Substitutions in a minibinder against a polymerase nucleotidyl transferase domain

The target is a polymerase nucleotidyl transferase domain-containing protein from the TACK group.

Target sequence: MSFDIYIEEGEKALEALRKYREVAEKVKEAARKIAGNAKVYVFGSALTGRYTAASDIDILIVADIGKEEATLLKAEIYKTVDAPVEVHVATQEQFERWYKRFIHRLEEI

Starting binder sequence: MILEFTHADLTEITFEKEEDDLVFRFVANDGETVEVEVDEEELGFDAEEASMMLYFLKQGLAKVIVDEEENTLDVEPLDEEEQ

Structure prediction before any mutation:
């Protein structure tokens, strides 16, 4: 892998982080196809601005679906979204008990 | 004894499910190990939620409070300034 390709990949990753809302909208579109009434949030370094080219966009999908469906949802998103995302799926109860409680800043998309 | 952990205090954090119990193992930076076995019903969350707790602990978003005498485990969010 040449040095130029490495630099270009880093620049592409940083561009995705700057445009995290566009990335999250694509995730939301994919999630709603599978889970219907899904809500989508962004958190982490993409939201606070404290990221590097190695950072992921942390995306939370809230949908009342089972573990098997959540696994399929994540797989579909990783196949179709060309950006460095880390996808979390939670039921409404898990969102309230864990994500909302422990994460200081959540942005609903 | 009541112990409080954040991710900065620990080199290893694991759990295992043993029947209706979750067994947590915390290895401190000095090598001291704390194990806590808690009934899922008394703990108030299951193995999937234990995985969520470990995620937040590893991200520096949580602290864990262990009472060794009572065999209890609790988890609290860290203040924004402590992150």
């Amino acid at each position: 892998m040449s040095f130029d390709i490495y630099i270009e990949e880093g620049e592409k990753a940083l561009e995705a982080l700057r445009k995290y809302r566009e990335v999250a909208e694509k995730v939301k579109e994919a999630a709603r196809k599978i889970a219907g009434n899904a809500k989508v949030y962004v958190f982490g370094s993409a939201l606070t601005g404290r990221y590097t080219a190695a950072s992921d966009i942390d995306i939370l999908i809230v949908a009342d679906i089972g573990k098997e469906e959540a696994t399929l949802l994540k797989a579909e998103i990783y196949k179709t979204v060309d950006a460095p995302v880390e996808v979390h799926v939670a039921t409404q109860e898990q969102f309230e008990r864990w994500y909302k409680r422990f994460i200081h800043r959540l942005e609903e998309i | 004894m009541i112990l409080e952990f954040t991710h900065a205090d620990l080199t290893e954090i694991t759990f295992e499910k043993e029947e209706d119990d979750l067994v947590f193992r915390f290895v401190a930076n000095d090598g001291e190990t704390v194990e806590v076995e808690v009934d899922e019903e008394e703990l108030g969350f299951d193995a999937e939620e234990a995985s969520m707790m470990l995620y937040f602990l590893k991200q520096g978003l949580a602290k864990v409070i262990v009472d060794e005498e009572e065999n209890t485990l609790d988890v609290e969010p860290l203040d924004e300034e402590e992150q």

Every structure here, and the effect of every sequence change, is a computed prediction rather than a measurement.

Next to the starting design, the mutant with E49D, Y55F and Q59R is predicted to bind the target better. All three sit on the binder's helix. Gln59 has no steady partner, whereas Arg59 forms salt bridges with the target's Asp58 and Glu86, a likely source of the gain, though it is not tested alone. The shorter Asp49 still engages target Arg97 and Trp98, and Phe55 rests on target His88 as the tyrosine does. This mutant becomes the baseline.

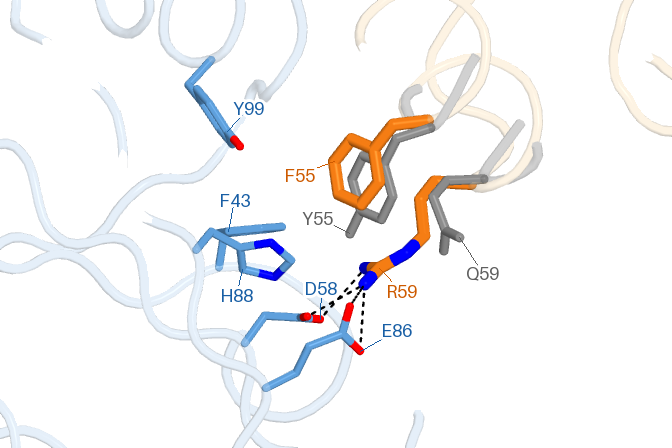
Y55F and Q59R near target Asp58, Glu86 and His88, with old side chains gray, new ones orange and target residues blue. The close-ups each come from a single predicted structure, whose polar contacts are dashed; the discussion ignores those that don't recur across predictions.

Under D21N, L61Y and E76I, the predicted affinity moves upward. The binder's loop residue Leu61 only grazes target Phe102 and Ile103, while the larger Tyr61 lies against target Phe43 and Ile103, plausibly covering more hydrophobic surface. Binder Gln83 also shifts its hydrogen bonding to the backbone of target Phe102 and His104. On the binder's strands, position 21 stays out of contact and position 76 stays marginal. All three substitutions are carried forward.

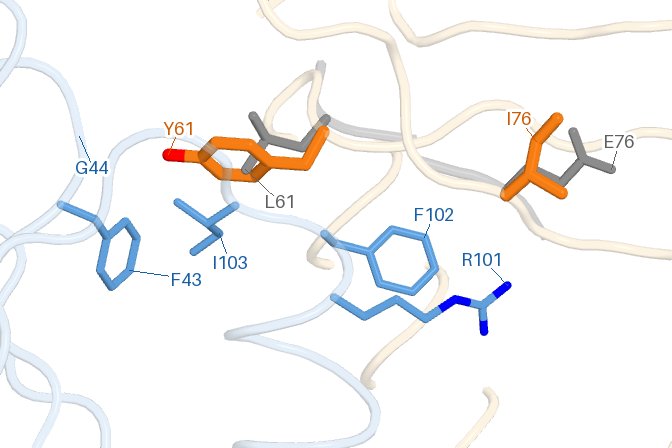
L61Y and E76I with target Phe43, Arg101, Phe102 and Ile103.

Combining F55M, V75I and P77V weakens predicted binding. On the binder's helix, Met55 trades the ring's contacts with target Phe43 and His88 for Tyr99, and a flexible chain may suit those aromatic neighbours less well. On the binder's last strand, Ile75 and Val77 keep their packing partners, although the backbone hydrogen bond from position 75 to target Arg101 disappears. The baseline stands.

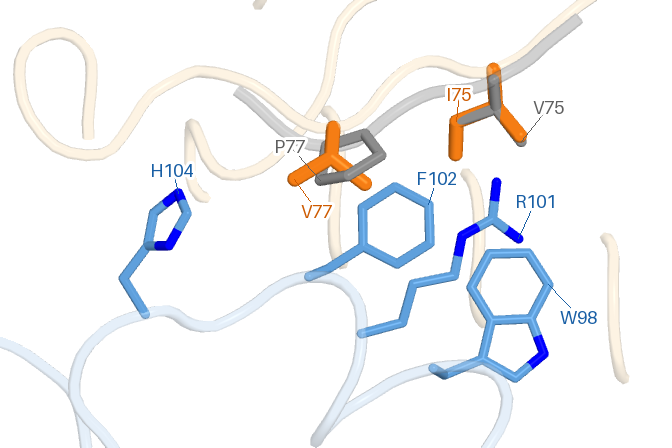
V75I and P77V beside target Trp98, Arg101 and Phe102.

After T14S, D39S, M52I and F56L, the binder is expected to gain affinity over the baseline. On its helix, Ile52 keeps methionine's contacts with target Trp98 and Tyr99 and adds Gln94. The smaller Leu56 holds target Trp98, Phe102 and Ile103 but leaves Tyr99, which binder Phe55 now reaches. Compact aliphatic side chains may fit this aromatic patch better, even though binder Val75 loses its backbone bond to target Arg101. Binder strand positions 14 and 39 have no steady partners. This mutant is the new baseline.

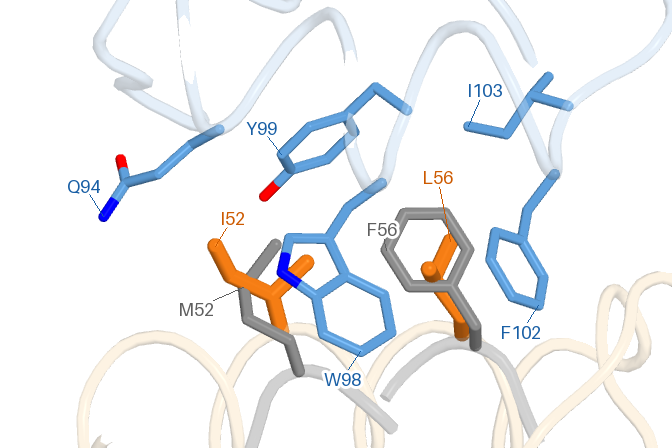
F56L and M52I among target Gln94, Trp98, Tyr99, Phe102 and Ile103.

Compared with that baseline, the mutant carrying G44V, E48K and L56I is predicted to bind worse. The binder's helical Glu48 forms a salt bridge with target Lys67 and a hydrogen bond with Gln94, whereas Lys48 merely brushes Gln94, so charge reversal is a reasonable suspect. Binder Val44 and Ile56 keep the existing partners, but binder Phe45 comes off target Trp98. None of the substitutions is kept.

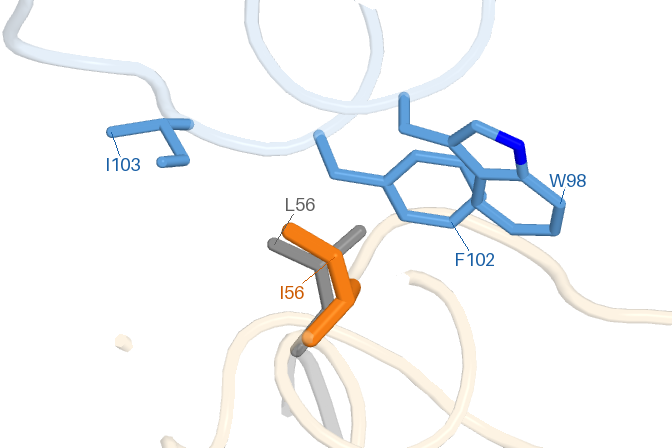
L56I with target Trp98, Phe102 and Ile103.

With F45E, M53Q and I76V, the computed affinity moves downward. The binder's loop residue Phe45 lies against target Arg97 and Trp98. Glu45 gains a salt bridge to Arg97 but gives up that packing and approaches the like charge of target Glu93, probably a poor exchange. Binder Gln53 still meets target Trp98 and Val76 remains peripheral, while binder Gly44 and Glu48 lose hydrogen bonds. The mutant is set aside.

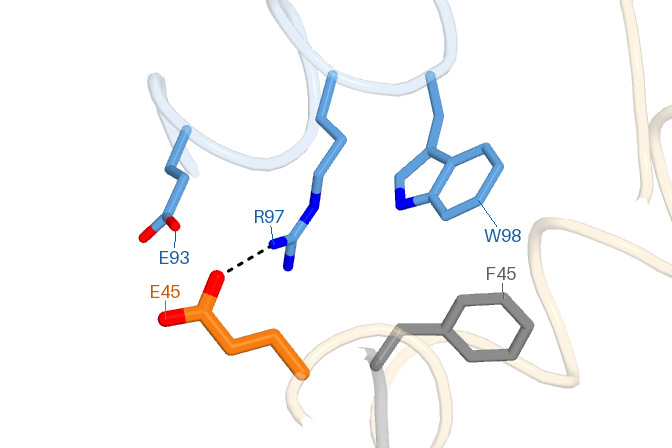
F45E near target Glu93, Arg97 and Trp98.

Together, G44Y, L56I, R59K and P77V are predicted to weaken binding. Binder Lys59 pairs with target Asp58 but not Glu86, perhaps because its amine cannot span the acids as arginine's broad guanidinium group can. Binder Ile56 and Val75 both leave target Trp98, and Val77 leaves target Arg101, while Tyr44 keeps the backbone bond to target Arg97. The cost may be shared, and the baseline is unchanged.

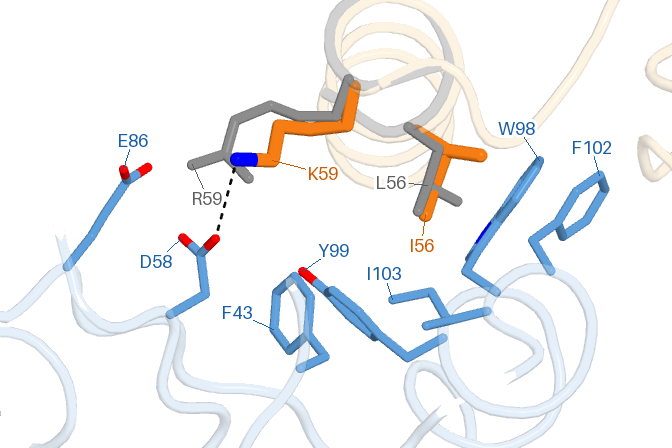
L56I and R59K with target Asp58, Glu86, Trp98, Phe102 and Ile103.

After F55H, E80K and Q83L, the binder shows a modelled loss in affinity. The more polar His55 retains target His88 but loses Phe43 and Tyr99. In the binder's tail, Lys80 and Leu83 still touch target His104, but a leucine side chain cannot make glutamine's hydrogen bonds to the backbone of target Phe102 and His104. Either site could explain the decline, and the baseline is retained.

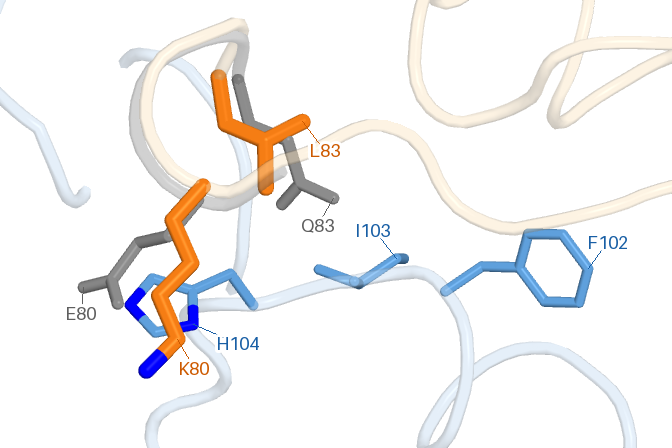
Q83L and E80K beside target Phe102, Ile103 and His104.

Next to the baseline, the mutant with F55L, Y61R, L78K and D79E is expected to bind worse. Neither Leu55 nor Arg61 reaches target Phe43, and Arg61 moves from target Ile103 to Phe102 and a hydrogen bond with His104. Binder positions 78 and 79 lose their light touch on target His104, and binder Gln83 lets go too. Reduced aromatic packing and a detached tail are both plausible causes. Nothing is carried forward.

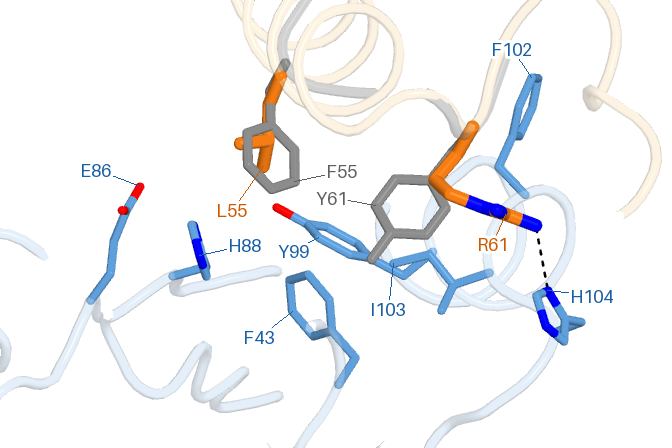
F55L and Y61R among target Phe43, His88, Tyr99, Ile103 and His104.

Under A62P, E80A and Q83R, the predicted affinity falls. Binder Ala80 and Arg83 have no steady contact, so the tail loses its hold around target His104. Pro62 still meets target Phe102, though proline lacks a backbone NH and may disturb its strand, and binder Val75 slips off target Trp98. The baseline stays.

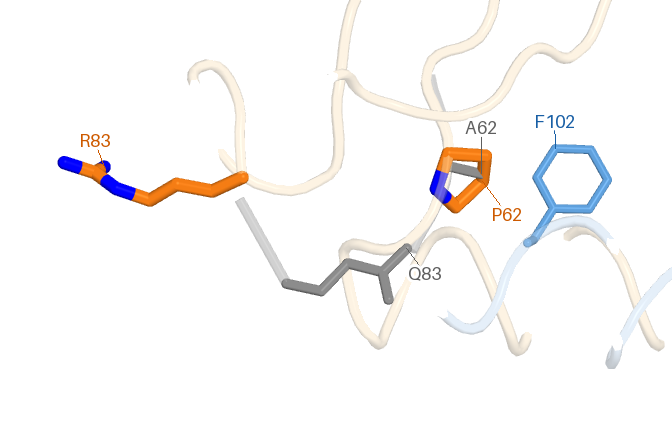
Q83R and A62P with target Phe102, the old binder laid onto the new pose.

The combination of F55Y, L56A and E80P greatly weakens predicted binding. No reliable bound arrangement emerges, so contacts cannot explain the result. In the baseline, binder Leu56 sits against target Trp98, Phe102 and Ile103, and alanine would plausibly leave a gap there. Tyr55 is accommodated in the starting design, but neither it nor Pro80 in the tail can be ruled out here. The mutant is dropped.

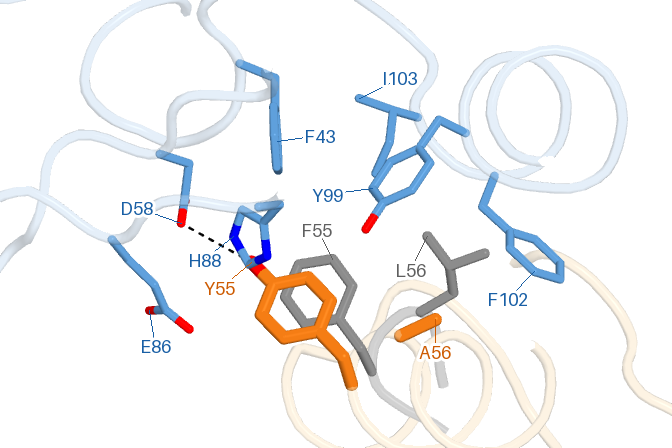
F55Y and L56A with target Phe43, His88, Tyr99, Phe102 and Ile103.

After L3F, M53V and D79S, the binder is expected to roughly match the baseline in affinity. On the helix, Val53 touches target Trp98 as methionine does, suggesting that a smaller hydrophobic group suffices. Binder Phe3 and Ser79 have no steady partners. Packing of binder Pro77 on target Arg101 and of binder Gln83 on target His104 lapses without evident net cost. The baseline is kept.

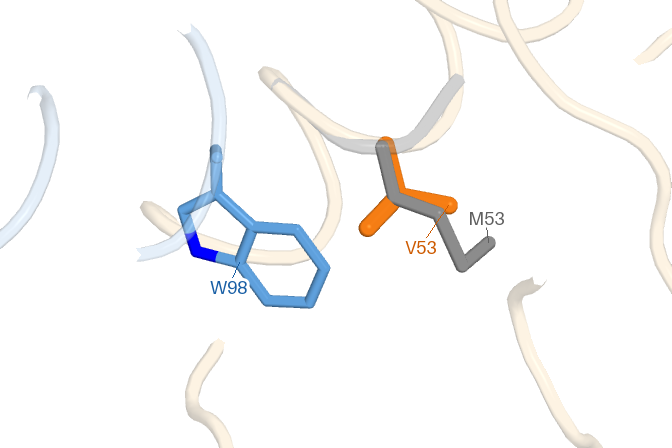
M53V beside target Trp98.

Relative to the baseline, the mutant carrying L43E, D49I and F55L is predicted to bind worse. Binder Ile49 still rests on target Trp98 but cannot reproduce aspartate's hydrogen bond to it or the salt bridge with target Arg97. In the preceding binder loop, Glu43 is out of contact and Gly44 loses its bond to that same arginine. Leu55 again misses target Phe43, so polar and packing losses may both contribute. These substitutions are discarded.

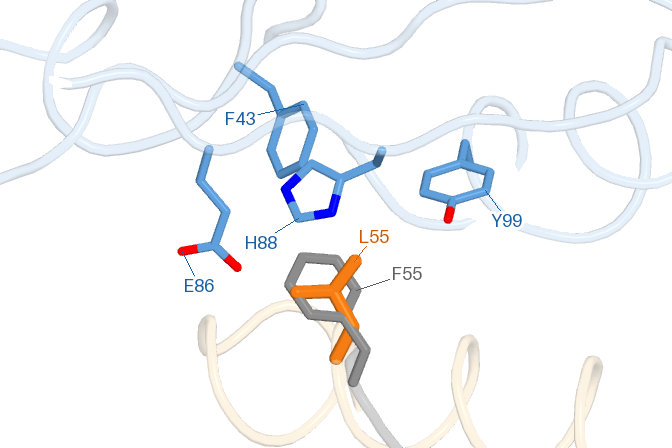
F55L near target Phe43, His88 and Tyr99.

With D49I, E80D and Q83K, the computed affinity moves sharply downward. Binder Ile49 again forfeits the polar bonds to target Arg97 and Trp98. In the tail, the shorter Asp80 only skims target His104, and Lys83 has none of glutamine's contacts. Loosening helix and tail at once may account for the size of the drop. The baseline holds.

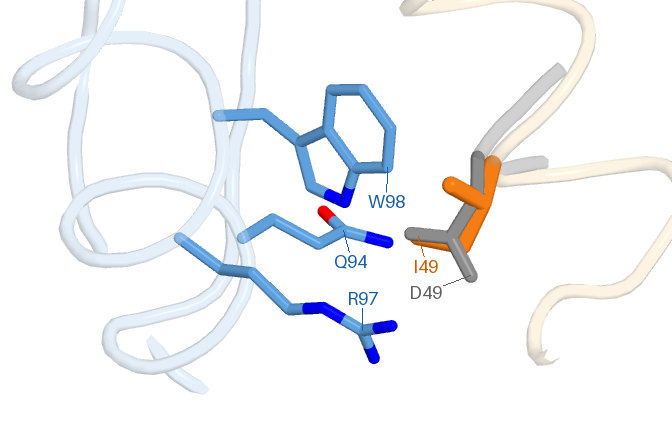
D49I with target Gln94, Arg97 and Trp98.

Introducing D30N, G44D and D74E has essentially no effect on predicted binding. Binder loop position 44 bonds to target Arg97 through its backbone, which aspartate supplies just as glycine does. Binder positions 30, in a loop, and 74, on a strand, make no steady contact before or after. The mutant is not adopted.

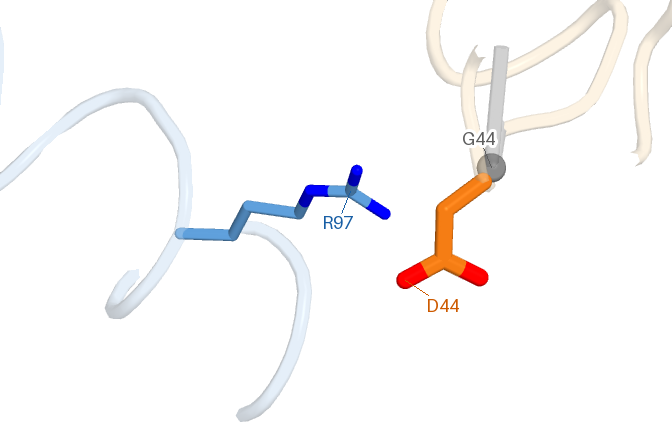
G44D beside target Arg97.

After G44V, R59K and L78W, the binder shows a predicted loss in affinity. Binder Lys59 again reaches target Asp58 without Glu86, supporting a preference for arginine, and Val44 keeps the backbone bond to target Arg97. The binder's tail may also contribute: Trp78 finds no partner, Gln83 loses its hydrogen bonds, and Glu82 replaces Glu80 against target His104. The baseline remains.

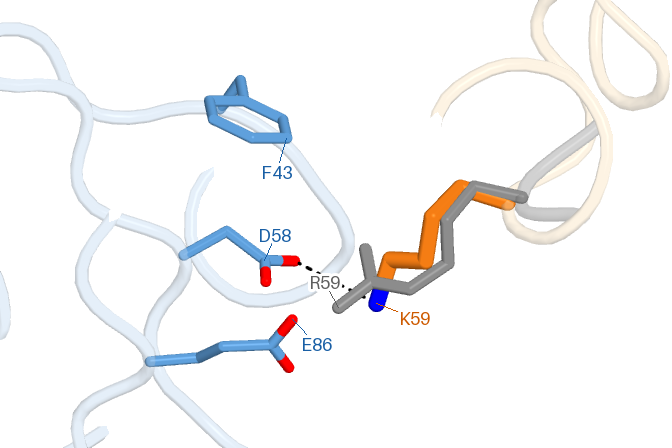
R59K near target Phe43, Asp58 and Glu86.

Next to the baseline, the mutant with D49Y, I52K and F55N is predicted to bind far worse. Binder Tyr49 gains packing and a hydrogen bond to target Glu93 but loses the salt bridge to Arg97. Lys52 leaves target Trp98 and bonds to the backbone of target Val89, while Asn55 hardly reaches target His88. The new bonds probably cannot repay placing charged and polar groups against an aromatic surface. The mutant is rejected.

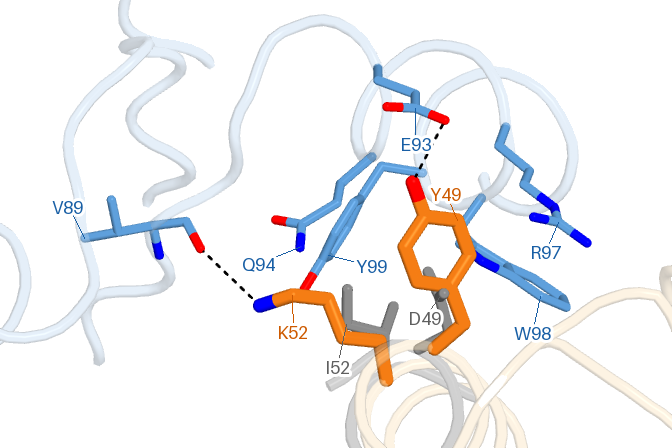
D49Y and I52K among target Val89, Glu93, Arg97, Trp98 and Tyr99.

Under F45L, I52E and Q83N, the modelled affinity drops steeply. Binder Glu52 stays against target Trp98 and Tyr99, even hydrogen bonding to the latter, but leaves Gln94, and stripping water from a carboxylate there is likely costly. Binder Leu45 loses target Arg97, and Asn83, a methylene shorter than glutamine, has no steady contact. No single substitution can be blamed, and none is kept.

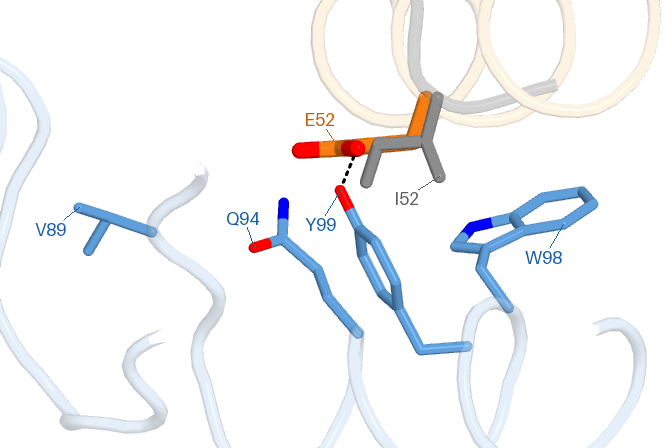
I52E with target Val89, Gln94, Trp98 and Tyr99.

The best design overall carries T14S, D21N, D39S, E49D, M52I, Y55F, F56L, Q59R, L61Y and E76I. It is predicted to bind far better than the start, with a confidently modelled interface.

Final binder sequence: MILEFTHADLTEISFEKEEDNLVFRFVANDGETVEVEVSEEELGFDAEDASIMLFLLKRGYAKVIVDEEENTLDVIPLDEEEQ

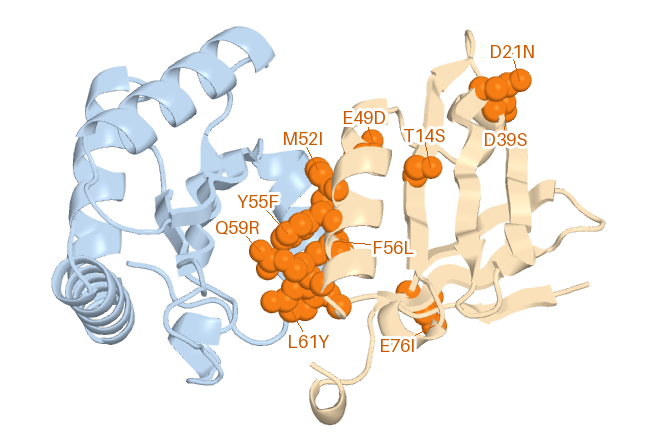
The whole final complex, with the target pale blue, the binder pale orange and side chains that differ from the start as orange spheres.

The predictions favor a binder helix that lays hydrophobic side chains over the target's Trp98, Tyr99, Phe102 and Ile103. Binder Ile52 and Leu56 form the centre, flanked by Phe45, Met53, Ala62, Val75 and Pro77, while the rings of binder Phe55 and Tyr61 extend the cover to target Phe43. Around this patch they favor matched charges: binder Glu48 for target Lys67, binder Asp49 for target Arg97, and binder Arg59 for target Asp58 and Glu86. In the binder's tail, they favor Glu80 against target His104 and Gln83 bonded to the nearby target backbone.

Because the substitutions come in groups, each preference is an inference. Binder position 53 appears to tolerate valine, and position 44 aspartate. The predictions argue against a charge at binder position 52, replacing the phenylalanines at 45 and 55, trimming 56 to alanine, removing the acids at 48 and 49, using lysine at 59, or exchanging the glutamine at 83.